Substitutions in a nanobody modelled against an alphaproteobacterial toxin

The starting design was a 126-residue nanobody whose CDR3 lay along an edge strand and the neighbouring helices of a toxin from Alphaproteobacteria. All structures and binding changes were computed, and none was measured. Numbering is sequential along each chain and follows no antibody scheme.

Target sequence: MKTAVLSPLAQSDLDDIWSHSVSEWGVRRTSNYVVAIRDAIAQLADTPLIAKDCGDIKPGHRKYGVGSHVVFFKVTPDGIDIVRILHQRMDAGRHLV

Starting nanobody: EVQLVESGGGLVQAGDSLRLSCTASGRTSSMLLFAWFRQAPGKEREFVSVILWKTGDADYADSVRGRFSISADSAKNTVYLQMNSLKPEDTAVYYCAVIDLFPVRISSSDRGNDHWGQGTQVTVSS

Here is the predicted structure of the unmutated complex.
Amino acid sequence: MKTAVLSPLAQSDLDDIWSHSVSEWGVRRTSNYVVAIRDAIAQLADTPLIAKDCGDIKPGHRKYGVGSHVVFFKVTPDGIDIVRILHQRMDAGRHLV
Amino acid sequence: EVQLVESGGGLVQAGDSLRLSCTASGRTSSMLLFAWFRQAPGKEREFVSVILWKTGDADYADSVRGRFSISADSAKNTVYLQMNSLKPEDTAVYYCAVIDLFPVRISSSDRGNDHWGQGTQVTVSS
Repeated sequence: MKTAVLSPLAQSDLDDIWSHSVSEWGVRRTSNYVVAIRDAIAQLADTPLIAKDCGDIKPGHRKYGVGSHVVFFKVTPDGIDIVRILHQRMDAGRHLV
Repeated sequence: EVQLVESGGGLVQAGDSLRLSCTASGRTSSMLLFAWFRQAPGKEREFVSVILWKTGDADYADSVRGRFSISADSAKNTVYLQMNSLKPEDTAVYYCAVIDLFPVRISSSDRGNDHWGQGTQVTVSS
């Protein structure tokens, strides 16, 4: 069984996604969107190679688009570590640490 | 793992109030969504209300909007459903459900991780 683990920054990214989305869409639509991101991450934990290599931005990282966001992660022996979940229009080079 | 314990159901008369409680144990995720559903005899389960634990953002079915209020008490790990102006049509078994929308640790086999309580009967006599 493979596991995805969210970094503290990725957790904060999710809080921001919720806050911005709930004011426009309400609780139920925002919940569906957040669940879609969670489901994509579960898939990535099992099959990380479906994501693109973005080592040119930061070594060892991969990226995967879900809705208007991009999930940035690293592969680990037990699954993946989620580094950030950034809006697709954000500059990944400035926000990946 | 989350365990849910519901309480507060009972027999009341139309116009009365009743407060249901749903106490959760074993979790601290910031993205817990708590919902109340109800099911009357011979009918499908229907949505009543929902709240996001951390923020208090809430929504209601149209049939209960303005009469029911959902709230959370993080100190007690409890979600409440305050039911005012009860009608015979509100008679049902009420179920609490929780969804960890975004756990910090996500299993690759995670497929619908809803947890449901046992239900509590609410009966509103005319």

Binder V104, I106 and S108 paired backbone to backbone with target L6, A4 and K2, extending the target's sheet. The I106 side chain rested among target L6, R38, I41 and A42, while binder R105 covered target T3 and V5. Binder L101 and F102 met a hydrophobic patch formed by target L14, W18 and V34, and CDR2 touched target W18, V22 and V27. Each candidate was made from the running best and compared with it.

1. L33Y with V104L was predicted to bind more weakly. In CDR1, L33 had only grazed target V27 and S31, whereas the larger tyrosine lay against target W18 and S31. Binder L104 kept the backbone bond to target L6 and added contact with target Q11. The only loss was between binder S107 and target M1, so the contacts did not readily explain the decline.

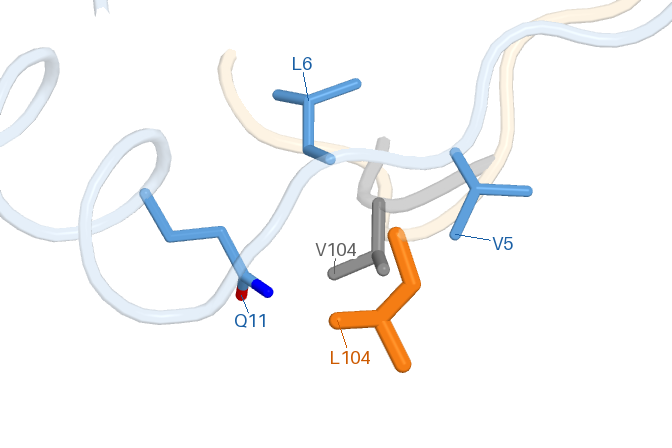
V104L beside target V5, L6 and Q11, with the old side chain gray, the new one orange and target residues blue. Here and below, any dashes link polar atoms that lie close in one sampled model; the text goes by what most predictions agree on, which may be fewer bonds.

2. D100K, I106E and S108D together were expected to hurt. Binder K100 retained the backbone bond to target R38, but E106 had no stable contact and D108 touched only target M1. All three strand pairings disappeared, and binder R105 left target T3 and V5 for a salt bridge with target D46. The new carboxylates were probably ill suited to sites that had faced hydrophobic side chains and the acidic D46.

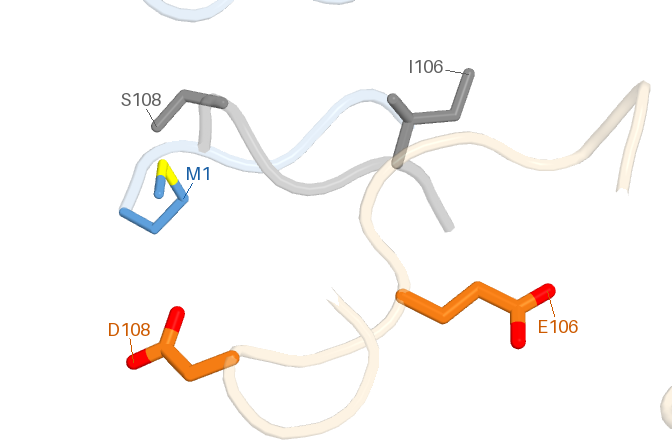
I106E and S108D near target M1, with the old binder laid onto the new pose.

3. Combining F102T and I106Q left predicted binding about unchanged. Threonine gave up the ring's contacts with target L14 and V34, and glutamine only brushed target M1 and T3. The pairings with target A4 and L6 were lost. New contacts from binder M31, D59 and P103 to target L14, V27 and L6, respectively, may have compensated.

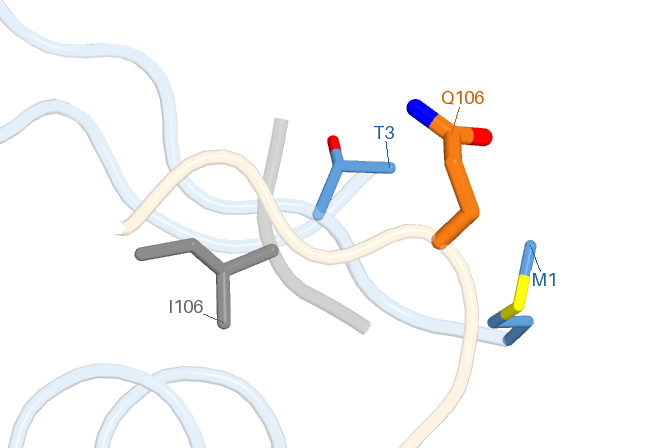
I106Q near target M1 and T3, with the old binder laid onto the new pose.

4. The candidate carrying A58S, I106K and N113Y was predicted to bind about as tightly as the running best. Binder positions 58 and 113 made little or no contact before or after. Lysine left the isoleucine's hydrophobic site and formed a salt bridge with target D46. The pose shifted, breaking the pairings with target A4 and L6 but bringing binder L32 onto target V34 and binder L101 onto target L6. One arrangement appeared to have been traded for a comparable one.

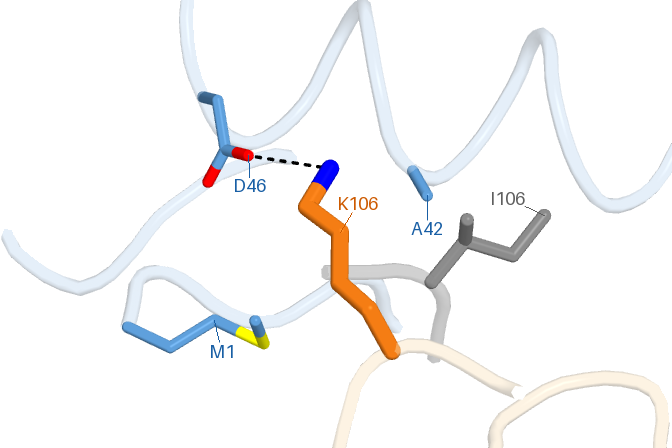
I106K with target M1, A42 and D46, the old binder laid onto the new pose.

5. L101I plus I106R was expected neither to help nor to hurt. Binder I101 stayed on target W18 and exchanged target V34 for V35. Binder R106 kept the pairing with target A4 and contact with target R38 and A42, although its positive charge lay close to that of R38. Any repulsion may have been offset by a new hydrogen bond from binder S108 to target D46.

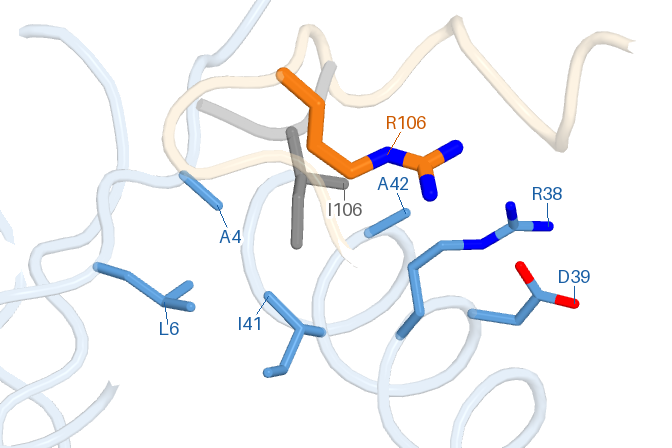
I106R among target A4, L6, R38, D39, I41 and A42.

6. Weaker binding was predicted for L33D with D100F. Aspartate lost the leucine's faint contacts with target V27 and S31. Binder F100 lay against target R38 but no longer made the backbone hydrogen bond to it. That lost bond, or the cost of placing a charge at the margin of the interface, could have been responsible.

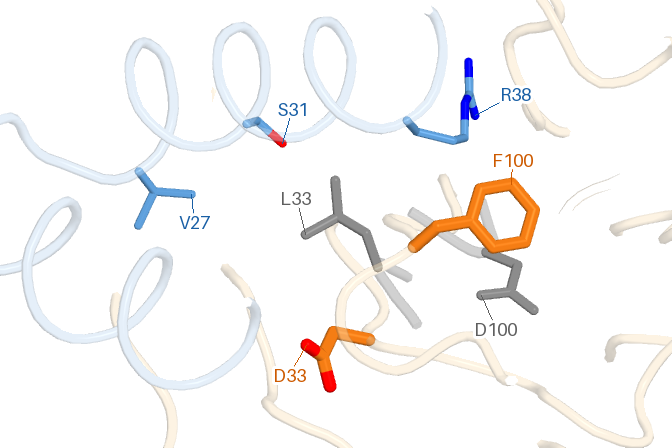
D100F and L33D with target V27, S31 and R38.

7. L101S, V104I and S108Y together were expected to hurt greatly. No reliable pose emerged, so the new contacts could not be assessed. Serine removed the hydrophobic side chain that had covered target W18 and V34, and tyrosine added bulk where a small residue had fitted against target K2, A45 and D46. Either seemed more disruptive than the conservative change at binder position 104, but none was tested alone.

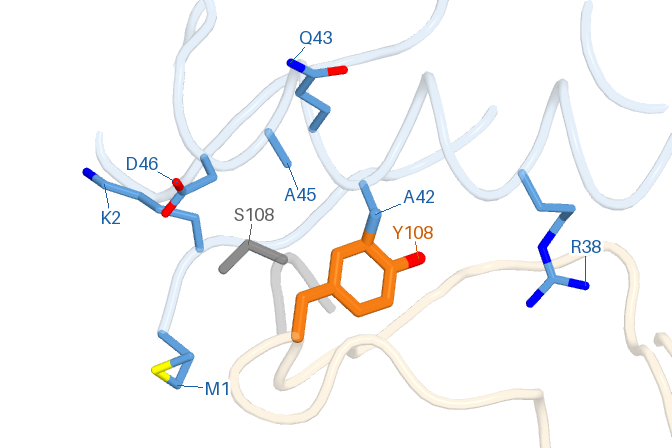
S108Y with nearby target residues including K2, A45 and D46.

8. T55I, P103F and R105T gave a candidate predicted to bind far more weakly, and its placement was also uncertain. Binder T55 had made no lasting contact, whereas P103 had rested on target R38 and R105 on target T3 and V5. Removing the proline may have loosened the loop just before its paired segment, and threonine offered less reach across the target strand.

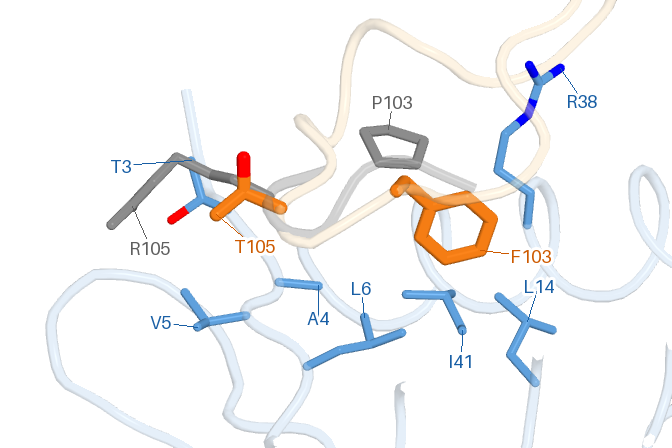
P103F and R105T with target residues including T3, V5 and R38.

9. The pair L52F and S109K was predicted to bind more tightly and became the running best. In CDR2, phenylalanine kept the leucine's contact with target W18, plausibly offering the indole a broader, aromatic surface. In CDR3, the long lysine side chain settled against target M1, which serine had scarcely reached. Binder M31 also gained target L14 and binder L101 a backbone bond to target R38, while framework F47 lost target R28. The two substitutions' contributions were not separated.

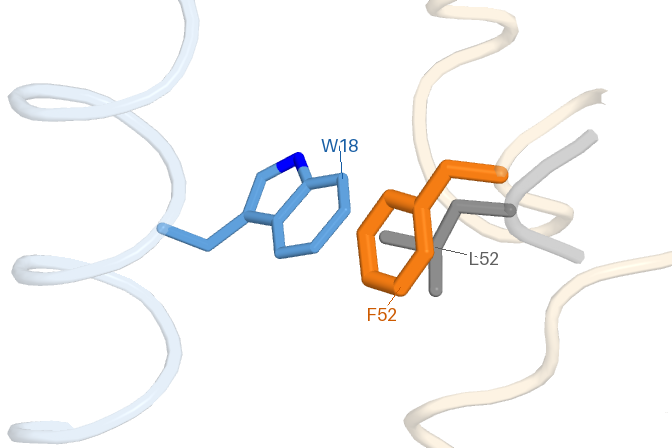
L52F against target W18.

10. A58T with V104D was expected to help, and both were carried forward. Binder T58, like alanine, only skimmed target V27. Binder D104 lost the pairing with target L6 and the valine's contact with target Q11. The gains lay elsewhere: binder P103 and R111 met target R38, and R111 formed a salt bridge with target D39. The benefit therefore seemed indirect, perhaps arising from a resettling of CDR3.

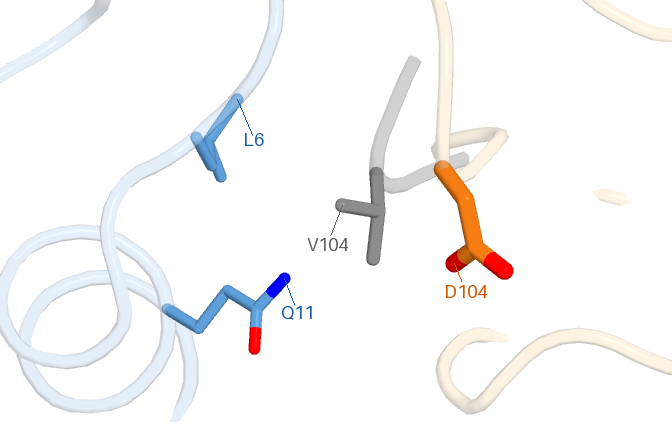
V104D near target L6 and Q11.

11. Much weaker binding was predicted when L33D was combined with R105K, and the complex could not be modelled with confidence. Binder L33 had lightly touched target W18, V27 and S31, while R105 had hydrogen-bonded to target T3 and covered T3 and V5. Lysine preserved the charge but lacked the flat guanidinium group, which may have mattered. However, L33D had also appeared in the weaker candidate 6.

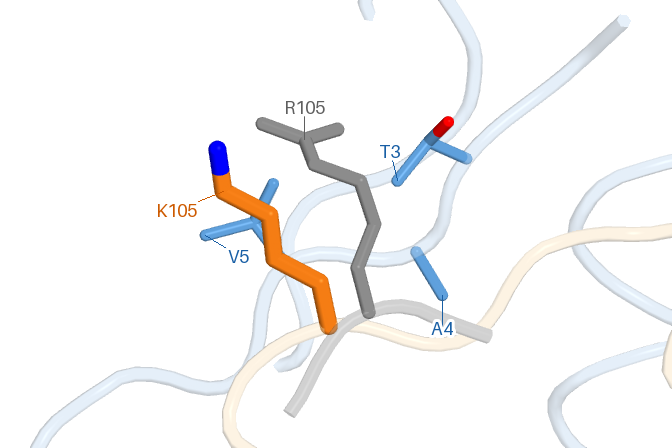
R105K beside target T3, A4 and V5.

12. D57Y with R105V was expected to hurt substantially. In CDR2, tyrosine lay on target V22 and V27 but gave up the aspartate's hydrogen bond to target W18. Valine retained only packing on target T3, losing the hydrogen bond there and the contact with target V5. Binder F102 and I106 gained hydrophobic contacts, which apparently did not make up for the losses.

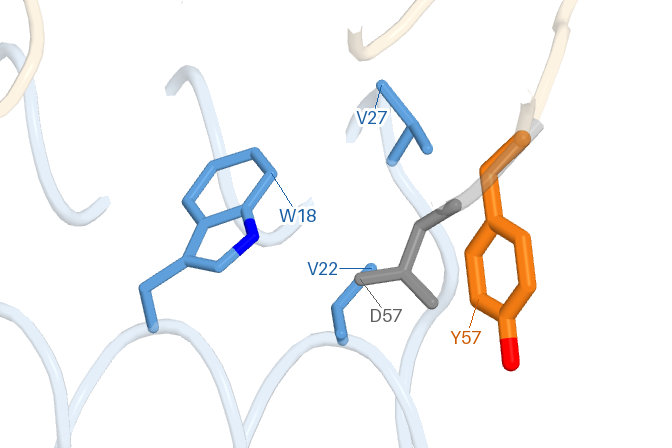
D57Y with target W18, V22 and V27.

13. The candidate with T58G, I106V and R111V was predicted to bind more weakly. Binder position 58 remained peripheral, and V106 kept the pairing with target A4 while packing on target R38, I41 and A42. Binder V111 still touched target D39 but lost the salt bridge and the arginine's contacts with target R38 and A42. This was the likeliest cause, although binder R105 also lost its hydrogen bond to target T3.

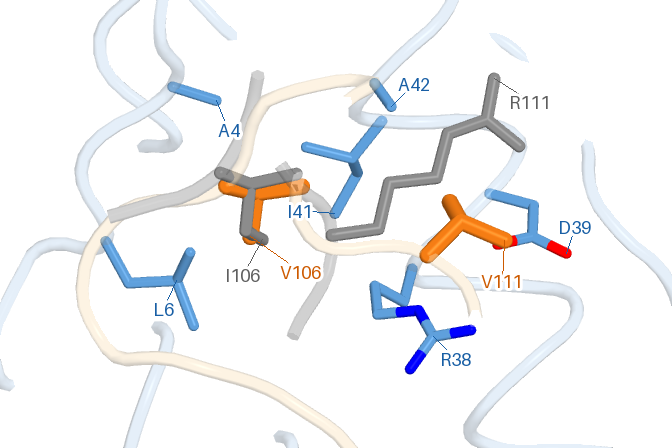
I106V and R111V with target A4, L6, R38, D39, I41 and A42.

14. F102Y and R111H were together expected to hurt severely. Binder F102 had by then been seated among target L6, L14, V34, I37, R38 and I41. Tyrosine kept only L14 and V34 of these and hydrogen-bonded to target D15, suggesting that its hydroxyl drew the ring away from the nonpolar site. The shorter, largely neutral H111 hardly reached target D39 and made no salt bridge.

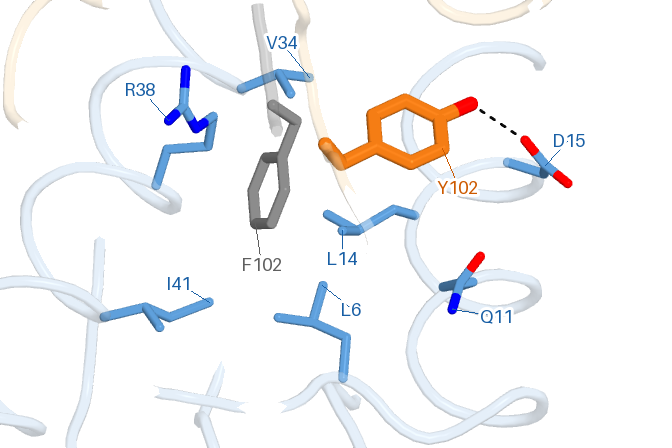
F102Y with target residues including L14, D15 and V34.

15. I106D with R111G was predicted to weaken binding. Neither new residue held a contact, so the pairing with target A4, their packing on target R38 and A42, and the salt bridge to target D39 all disappeared. As in candidate 2, an acidic residue at binder position 106 failed to occupy the isoleucine's site, though the loss of R111 could also have accounted for the decline.

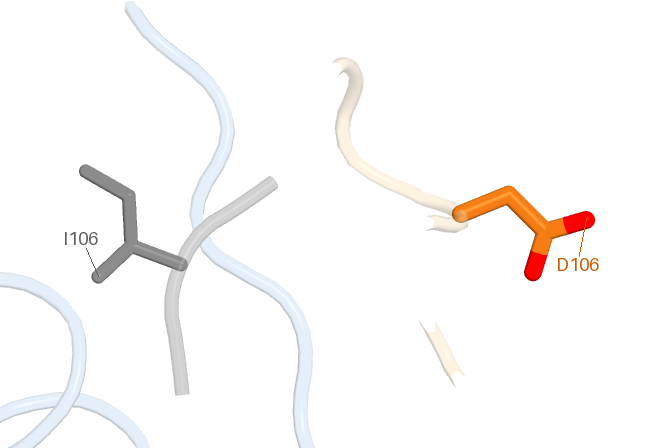
I106D with the old binder laid onto the new pose and no target residue close enough to be drawn.

16. M31S, W53K and D104V gave a candidate predicted to bind more tightly, which became the running best. Binder S31 gave up the methionine's contact with target L14, and binder position 53 stayed off the interface. Valine, well suited to a strand, restored the pairing with target L6. Binder I106 regained target L6 and I41, and binder D110 made a backbone bond to target R38. Because both V104D and its reversal accompanied gains, neither could be credited independently of its companion substitutions.

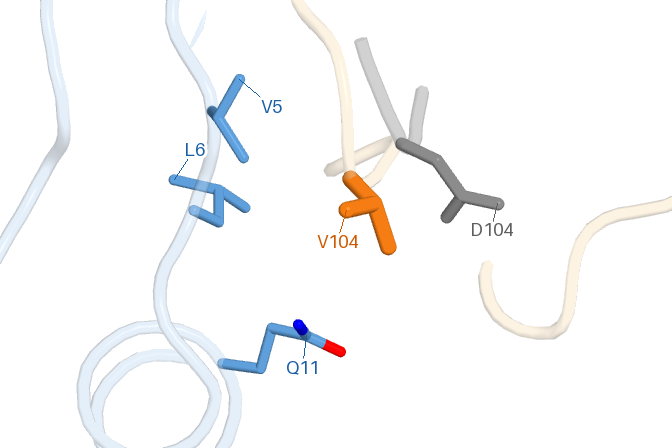
D104V beside target V5, L6 and Q11.

Candidate 16 was the best design overall. It was predicted to bind far more tightly than the start, with a confidently modelled interface, and differed by M31S, L52F, W53K, A58T and S109K.

Final nanobody: EVQLVESGGGLVQAGDSLRLSCTASGRTSSSLLFAWFRQAPGKEREFVSVIFKKTGDTDYADSVRGRFSISADSAKNTVYLQMNSLKPEDTAVYYCAVIDLFPVRISSKDRGNDHWGQGTQVTVSS

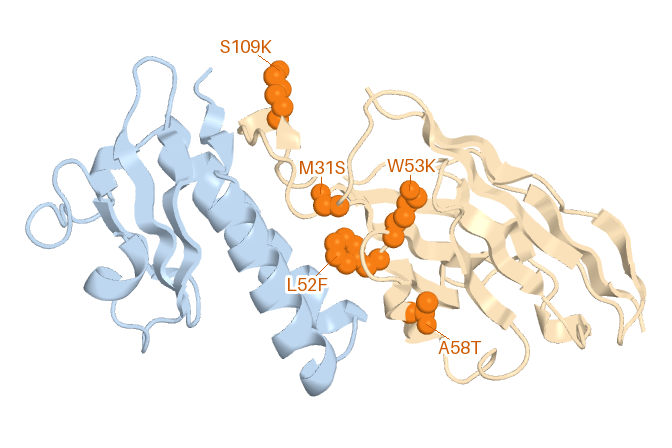
The final complex, with the target pale blue, the binder pale orange and side chains that differ from the start as orange spheres.

The predictions favored a CDR3 that paired with target L6 and A4 through binder V104 and I106, with arginine at 105 lying across target T3 and V5. They favored hydrophobic residues at binder 101 and 102 against target L14, W18 and V34, with proline at 103 beside target R38. Arginine was preferred at binder 111 near target D39, although its salt bridge was absent from the final model. Around target W18, the best design placed binder F52 and hydrogen bonds from binder T55 and D57, while binder K54 formed a salt bridge with target D15.

Binder position 106 tolerated glutamine, lysine and arginine in the combinations tried, but both candidates with an acid there were predicted to be weaker. The predictions also went against replacing binder L33, D100, R105, S108 or R111, and against serine at 101, phenylalanine at 103 and tyrosine at 57 or 102. Every candidate carried several substitutions, so these preferences for single positions remained inferences.